# Mutations in an antibody Fv directed at GrpE

The antibody covers one face of a helix on GrpE, a nucleotide exchange factor from Actinomycetes, together with a neighbouring strand and loop. This surface mixes charged glutamate and arginine side chains with small residues that leave the backbone accessible.

Target sequence: MIQPSETGVETIADELLDQALAERRALVQLCVYAMDRARSSGVVERIEEGLAGIGVTAVRPDGQRFDPSRHEAGGTVQTDDPTLDGLVAETEVVGFSDRGRTLRAPIVTVYTAR

Starting antibody: VH: QVQLQESGPGLVKPSETLSLTCTVSGFSLSDYSNHWVRQAPGKGLEWLGVIDDDGDTFYNTPFTSRLTISVDTSKNQFSLKLSSVTAADTAVYYCARQKHGGLDHWGQGTLVTVSS VL: EIVLTQSPDFQSVTPKEKVTITCRASQSIGALLHWYQQKPDQSPKLLIKHASQLLSGIPSRFSGSGSGTDFTLTINSLEAEDAATYYCQQHNFDQSTFGQGTKLEIK

Here is the predicted structure of the unmutated complex.
């Protein structure tokens, strides 16, 4: 509940910060949407660089060990090479982190040995 | 697999134009930005410039008057020309591919010596 | 122009030690900072992109941290094969700079 407080500069500053953070989140989500749908690698790279410039980084764990606490499995790829078993084969949906906080886990395909 | 390889003359006379070609395989130049970087003997890395996937070029400021980077996508090649060279341009020249921000694959480098 | 200043320029280190190399940008670059390793007579090798993202195939003893202007590359339990020169790089699609390099030697 709103209280009569020692309002003024401090309360207005808190509201402006909250609004700025909300607007930042909205713009980041628009950039993520654009990256998901872009057909040009140059557009993807440019948006990714802009996001990284404010601390939002793309996560593509290709070649890393699949970690169900950090990655979502969207499928498997069979392999005859047992050294690949359990590694991420491809990132199907790019994940994102904002200054260390997960915004979205990547969706990946995982190698499965026969 | 992704490979880049520099080629060109190893010796260039002062005041002439240094001309190098990077031949790529395993990817299309129309999908990635590609860079030239050099390293004088015993010194650090110096960024020269980039050609992006649309063919637009950007150069390190000291080189804007002397440097030209170009691409021939049908041959999977991009090239460097550096005019009016001096001994200070003696270096190993590398080409490199940019992917997701970093330069993830580099050529072996080619030494170019500027000498009379 | 963004200047990257690495510290130290040179360090003699013993195997199994923890090694820390710093890179300071002259202005904020967010997470747009990459780390490279270069062994003698070899091409540079990308280790870490966007400040902290380790490339596939790079040993887990390497890690990166930082954002804004201050960045750190850490080698947790140095191995002899890690003797090399390390470079930070900032890259924004139309300009790039490298730090001056940090040379690590064994003993």
């Amino acid at each position: 509940m709103i209280q009569p407080s020692e309002t003024g500069v401090e309360t207005i500053a808190d509201e402006l910060l909250d609004q700025a953070l909300a607007e930042r989140r909205a713009l980041v989500q628009l950039c993520v949407y654009a990256m998901d749908r872009a057909r040009s690698s140059g557009v993807v790279e440019r948006i990714e660089e802009g996001l990284a410039g404010i601390g939002v980084t793309a996560v593509r764990p290709d070649g890393q060990r699949f970690d169900p606490s950090r990655h979502e499995a969207g499928g498997t790829v069979q392999t005859d090479d047992p050294t690949l078993d359990g590694l991420v084969a491809e990132t199907e949906v790019v994940g994102f982190s904002d200054r260390g906080r997960t915004l979205r886990a990547p969706i990946v395909t995982v190698y499965t040995a026969r | 697999q992704v490979q880049l390889q520099e080629s060109g003359p190893g010796l260039v006379k002062p005041s002439e134009t240094l001309s190098l070609t990077c031949t790529v395989s395993g990817f299309s130049l129309s999908d990635y930005s590609n860079h030239w970087v050099r390293q004088a003997p015993g010194k650090g890395l110096e960024w020269l410039g980039v050609i992006d996937d649309d063919g637009d070029t950007f150069y390190n400021t000291p080189f804007t008057s002397r440097l030209t980077i170009s691409v021939d996508t049908s041959k999977n090649q991009f090239s460097l020309k550096l005019s009016s060279v001096t001994a200070a341009d003696t270096a190993v020249y590398y080409c490199a591919r940019q992917k997701h921000g970093g330069l993830d694959h580099w050529g072996q480098g080619t030494l170019v010596t500027v000498s009379s | 122009e963004i200047v990257l200043t690495q510290s130290p320029d040179f360090q003699s280190v013993t195997p199994k030690e923890k090694v820390t190399i710093t890179c300071r940008a002259s202005q904020s670059i967010g997470a747009l900072l990459h780390w490279y390793q270069q062994k003698p007579d070899q091409s540079p090798k990308l280790l870490i992109k966007h400040a902290s993202q380790l490339l596939s195939g790079i040993p887990s003893r390497f890690s990166g941290s930082g954002s804004g202007t201050d960045f750190t590359l850490t080698i947790n339990s140095l191995e002899a094969e890690d003797a090399a020169t390390y470079y930070c790089q900032q890259h924004n699609f139309d300009q790039s700079t490298f730090g001056q390099g940090t040379k690590l030697e064994i003993k």

All structures and binding effects described here come from computation, and none is an experimental measurement. Residues are numbered sequentially along each chain, without an antibody numbering scheme.

At the start, the heavy chain meets target Ser41, Gly42, Glu45, Glu48, Glu49 and Arg60. The light chain lies along the helix from target Arg46 to Gly53 and reaches Thr57, Ala58 and Gly63. Each step mutates the reference, meaning the best design so far, and is compared with it.

Step 1. Light-chain H91K is computed to be favorable and enters the reference. His91, in CDR-L3, only grazes target Glu49, whereas lysine forms a salt bridge with it. The longer reach and positive charge probably account for the gain.

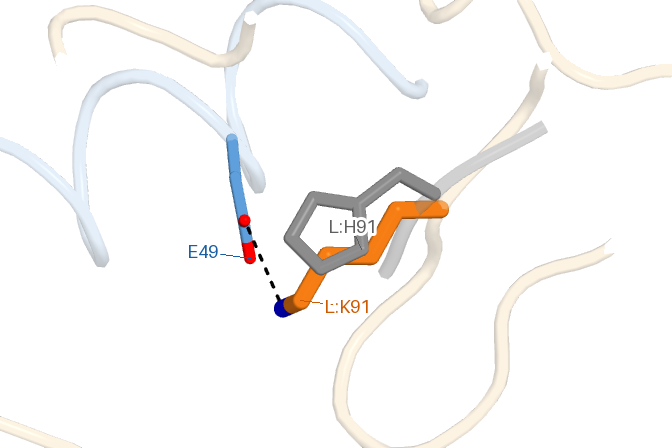
Light-chain H91K beside target Glu49, with the old side chain in gray, the new one in orange and the target in blue. Only one of the repeated predictions is pictured each time, with dashes for its possible hydrogen bonds; only those that persist from model to model count as bonds in the text.

Step 2. Light-chain G30L comes out behind in the prediction and is dropped. Gly30, in CDR-L1, sits at the edge of contact with target Ala52, Gly53 and Gly55. Leucine rests against Gly53, but the backbone hydrogen bond from light-chain Ala31 shifts from target Ala52 to Gly53, and heavy-chain Gln98 loses its bond to target Glu49. The added bulk appears to displace the loop.

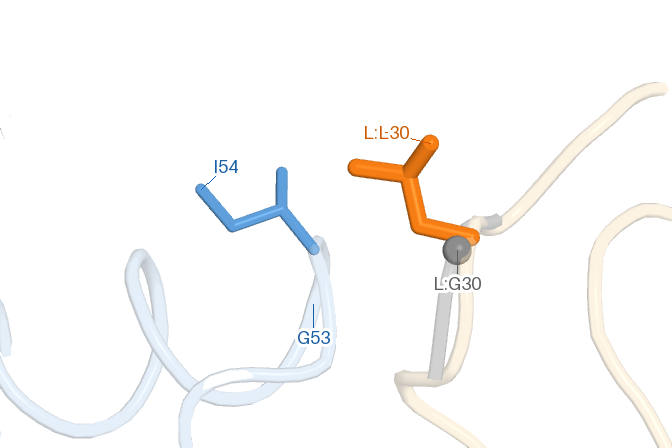
Light-chain G30L near target Gly53 and Ile54, with the old binder superposed on the new pose.

Step 3. With light-chain G30D, the antibody is expected to be a much weaker binder, so Gly30 stays. No reliable bound arrangement emerges for this variant, leaving no contacts from which to explain the loss.

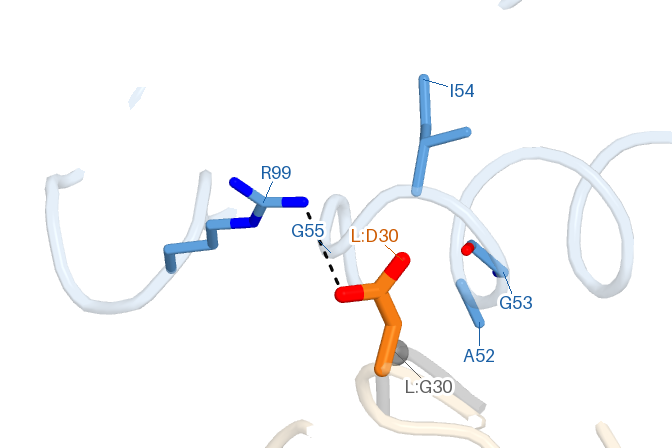
Light-chain G30D with target Ala52, Gly53, Ile54, Gly55 and Arg99.

Step 4. Heavy-chain H100F is computed to be unfavorable and is not kept. His100, in CDR-H3, hydrogen-bonds to target Glu45, Glu48 and Arg60. Phenylalanine keeps the backbone bond to Glu45 and lies against Glu48 and Arg60, but cannot make the side-chain bonds. Heavy-chain Asp31 and Gln98 also lose hydrogen bonds. A polar ring seems better suited to this charged patch.

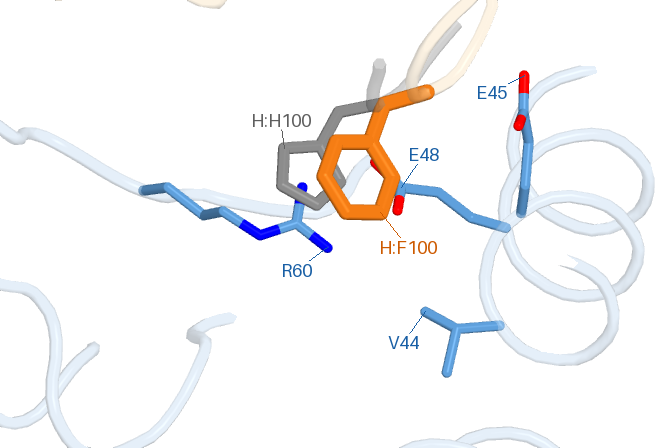
Heavy-chain H100F among target Val44, Glu45, Glu48 and Arg60.

Step 5. Light-chain L32N comes out ahead in the prediction and is carried forward. Leu32, in CDR-L1, lies against target Glu49, Ala52 and Gly53. Asparagine still touches Glu49 and Ala52 and adds a hydrogen bond to the Glu49 backbone, a plausible source of the gain. Elsewhere, heavy-chain Asp53 gains a bond to target Ser41 and light-chain Phe93 a backbone bond to Glu49, while heavy-chain Gln98 and His100 lose bonds to the target's glutamates.

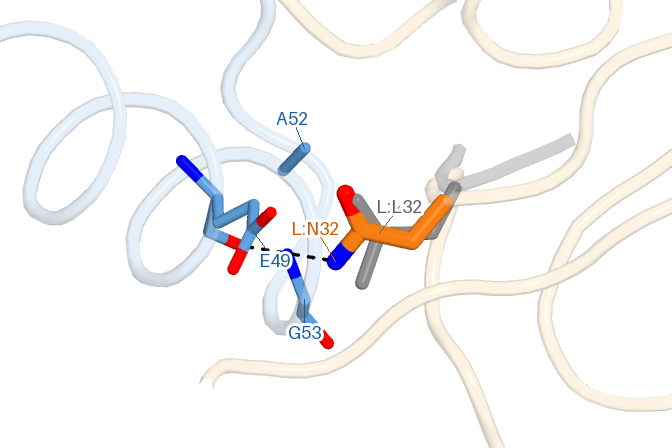
Light-chain L32N with target Glu49, Ala52 and Gly53.

Step 6. Light-chain S56H is computed to be neutral, and the reference stands. Ser56, in CDR-L2, brushes target Asp62 and Gly63. Histidine contacts Gly63 and bonds to its backbone, while light-chain Phe93 loses its backbone bond to target Glu49. These changes may offset each other.

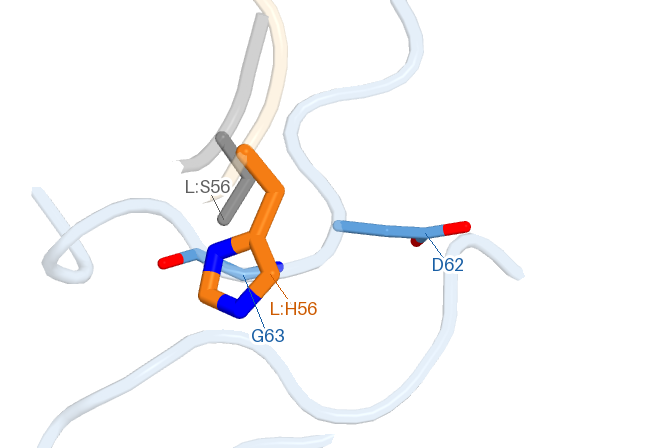
Light-chain S56H beside target Asp62 and Gly63.

Step 7. The heavy-chain S33L variant is expected to be a stronger binder and becomes the reference. Ser33, in CDR-H1, has no lasting contact with the target. Leucine settles against target Glu45, as heavy-chain Gln98 now does too. It probably fills empty space beside the nonpolar stem of the glutamate.

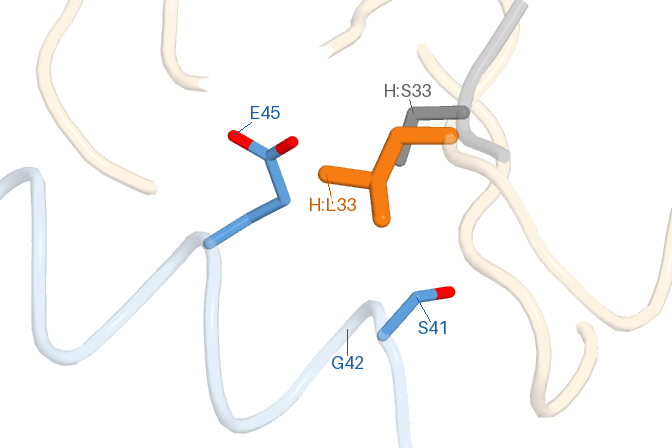
Heavy-chain S33L with target Ser41, Gly42 and Glu45.

Step 8. Heavy-chain L29V+N34H+D54E is computed to be favorable, and all three mutations are retained. Positions 29 and 34 lie in CDR-H1 and position 54 in CDR-H2. None touches the target consistently before or after, so contacts do not explain the result. An effect on loop shape is possible, but no single mutation can be credited.

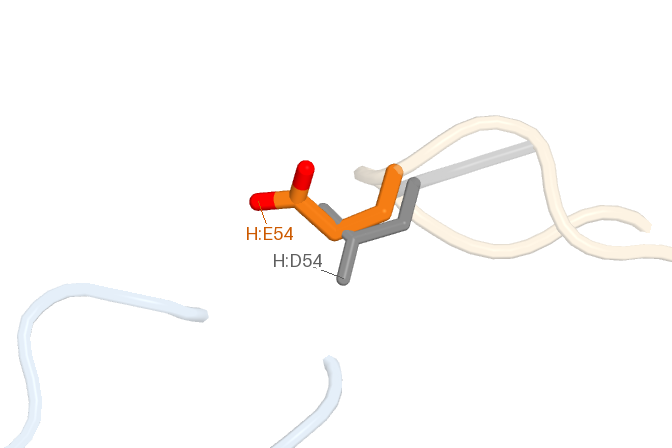
Heavy-chain D54E, with no target residue near enough to be drawn.

Step 9. Heavy-chain D53R comes out far behind in the prediction and is discarded. Asp53, in CDR-H2, hydrogen-bonds to target Ser40 and Ser41 and to the backbone of Ser41 and Gly42, where the helix begins. Arginine merely rests on Gly42. A new salt bridge between heavy-chain Asp52 and target Arg46 does not make up the difference. Helix starts generally favor hydrogen-bond acceptors and negative charge, so a long cation is probably a poor match.

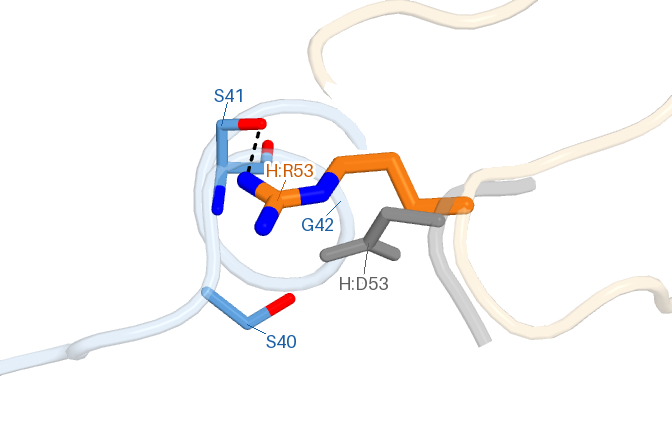
Heavy-chain D53R at target Ser40, Ser41 and Gly42.

Step 10. Heavy-chain D53N is expected to give a weaker binder, leaving the reference unchanged. Asparagine is close to aspartate in shape, yet it keeps only the bond to the target Gly42 backbone. This suggests that the charged carboxylate matters, beyond its size.

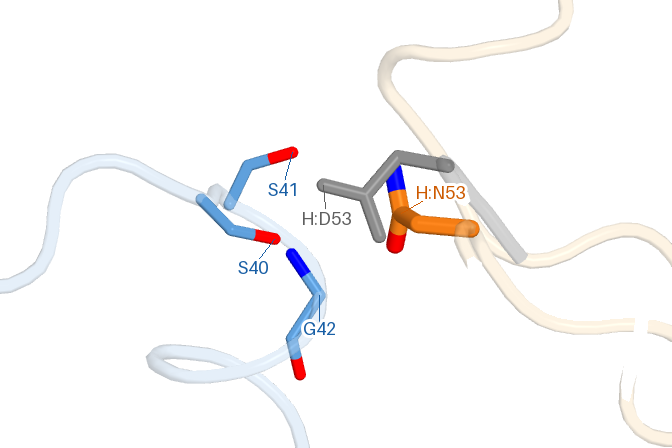
Heavy-chain D53N beside target Ser40, Ser41 and Gly42.

Step 11. Heavy-chain L33D is computed to be strongly unfavorable and is rejected. Aspartate forms a salt bridge with target Arg46 but gives up the packing against Glu45, and heavy-chain Asp53 loses a bond to target Ser41. The lost packing and a negative charge near Glu45 likely outweigh the new ion pair.

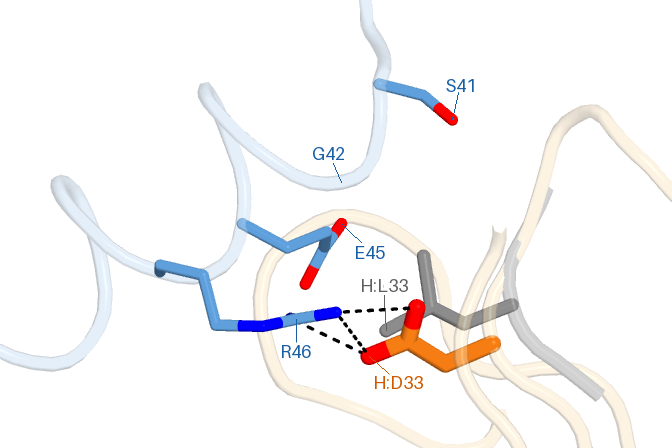
Heavy-chain L33D with target Ser41, Gly42, Glu45 and Arg46.

Step 12. Heavy-chain L33F comes out about level in the prediction, so Leu33 remains. The ring extends the contact from target Glu45 to Gly42 and Arg46. However, heavy-chain Asp53 loses its bond to the target Ser41 backbone, light-chain Asn32 loses its packing against Glu49, and light-chain Lys91 comes near the like-charged Arg46. The wider contact may be cancelled by these disturbances.

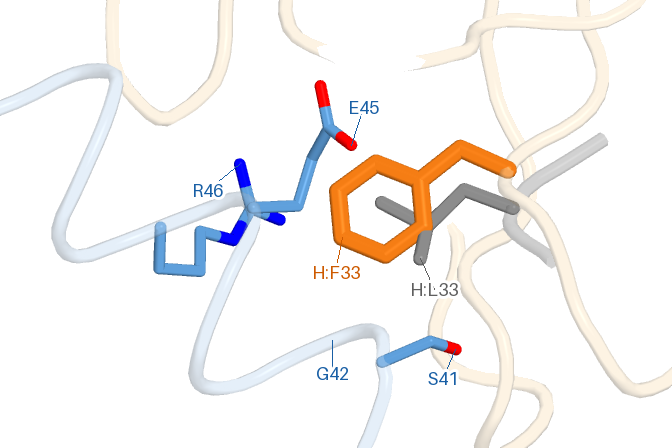
Heavy-chain L33F among target Ser41, Gly42, Glu45 and Arg46.

Step 13. For heavy-chain D53L, the computed effect is unfavorable, and Asp53 is kept. Leucine lies against target Ser41 and Gly42 but makes none of aspartate's hydrogen bonds. Nonpolar contact apparently cannot replace them.

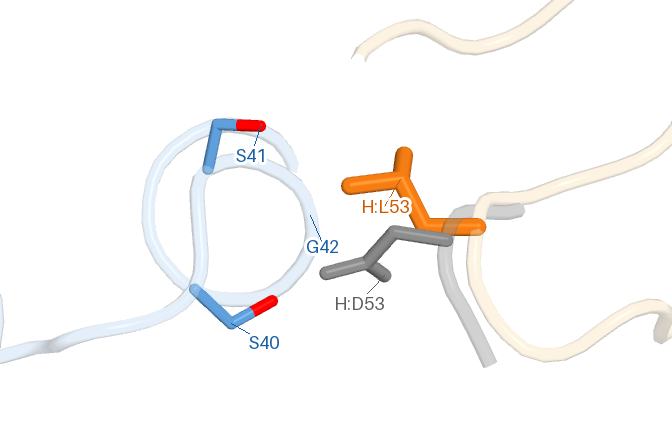
Heavy-chain D53L near target Ser40, Ser41 and Gly42.

Step 14. The light-chain F93S variant is expected to bind about as well as the reference and is not adopted. Phe93, in CDR-L3, covers target Arg46, Glu49 and Gly50 and bonds to Glu49 through its own backbone. Serine keeps only that bond, implying that the ring contributes little.

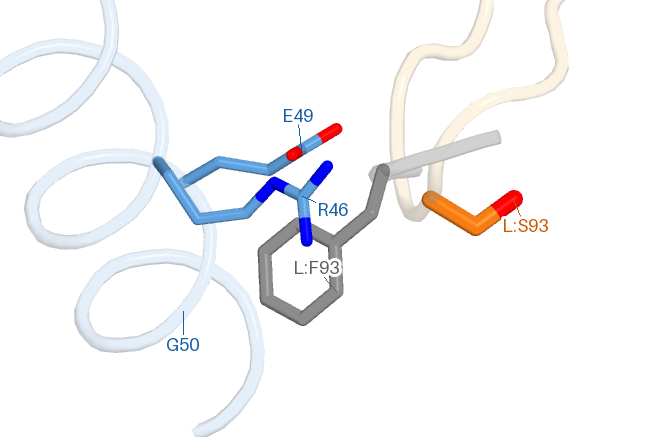
Light-chain F93S with target Arg46, Glu49 and Gly50.

Step 15. Heavy-chain D53S falls behind in the prediction and is set aside. Serine bonds to the target Gly42 backbone but loses the bonds to Ser40 and Ser41. Like asparagine, this neutral polar residue seems unable to sustain the whole network.

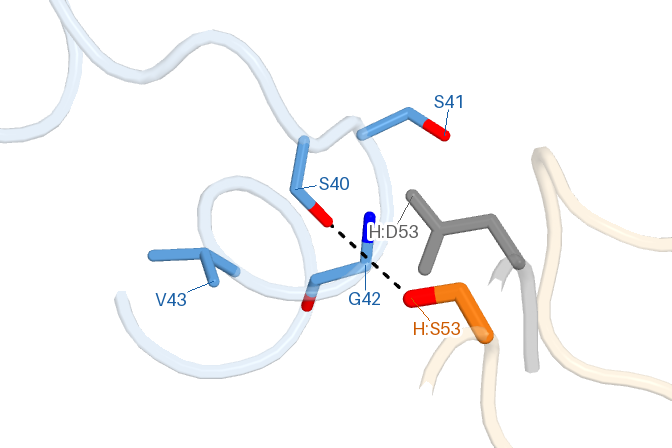
Heavy-chain D53S with target Ser40, Ser41, Gly42 and Val43.

Step 16. Light-chain F93Y makes little computed difference, and Phe93 stays. Tyrosine retains the contact with target Arg46 and the backbone bond to Glu49, but no longer packs against Glu49 or Gly50. Side-chain identity again appears unimportant while the backbone bond survives.

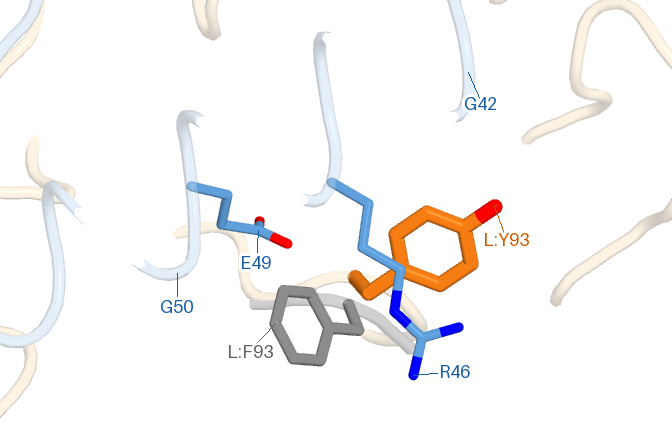
Light-chain F93Y near target Gly42, Arg46, Glu49 and Gly50.

Step 17. Light-chain A31S+N32L+F93P is expected to yield a weaker binder and is not carried forward. Ser31, in CDR-L1, adds hydrogen bonds to target Thr57 and the Ala52 backbone. Leu32 loses the bond to the target Glu49 backbone, and Pro93, which has no amide hydrogen, loses the backbone bond to Glu49. These losses may dominate, in line with step 5, but the mutations are not separated here.

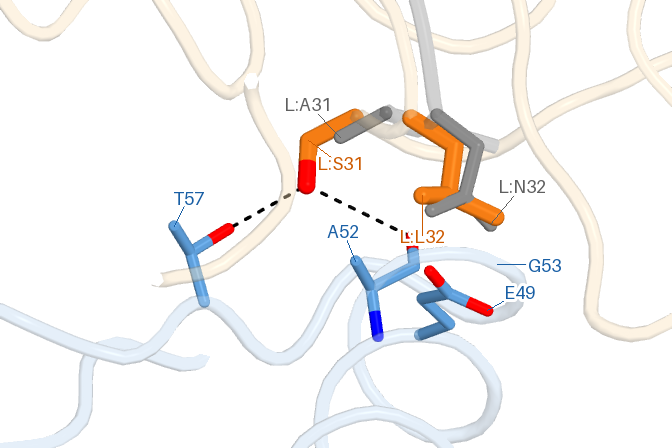
Light-chain A31S+N32L with target Glu49, Ala52, Gly53 and Thr57.

The best design is the reference established in step 8, which comes out far ahead of the starting antibody in the prediction and has a confidently modelled interface. It carries heavy-chain L29V+S33L+N34H+D54E and light-chain L32N+H91K.

Final antibody: VH: QVQLQESGPGLVKPSETLSLTCTVSGFSVSDYLHHWVRQAPGKGLEWLGVIDDEGDTFYNTPFTSRLTISVDTSKNQFSLKLSSVTAADTAVYYCARQKHGGLDHWGQGTLVTVSS VL: EIVLTQSPDFQSVTPKEKVTITCRASQSIGANLHWYQQKPDQSPKLLIKHASQLLSGIPSRFSGSGSGTDFTLTINSLEAEDAATYYCQQKNFDQSTFGQGTKLEIK

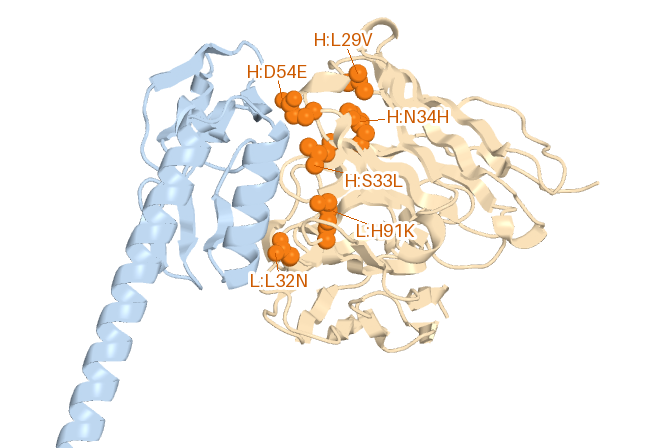
The whole final complex, with the target in pale blue, the antibody in pale orange and side chains that differ from the start as orange spheres.

Against this target, the predictions favor a binder that matches the polar groups along the helix. On the heavy chain, they favor aspartate at position 53 facing target Ser40 to Gly42, a hydrophobic leucine or phenylalanine at 33 against target Glu45, and histidine over phenylalanine at 100 beside target Arg60. On the light chain, they favor surrounding target Glu49 with a positive charge at 91, a hydrogen-bonding amide at 32 and an available backbone amide at 93. Light-chain positions 56 and 93 tolerate the single replacements tested. The predictions disfavor replacing heavy-chain Asp53, especially with arginine, placing aspartate at heavy-chain 33, and exchanging light-chain Gly30 for leucine or aspartate. Proline at light-chain 93 is also suspect, although it appears only in combination.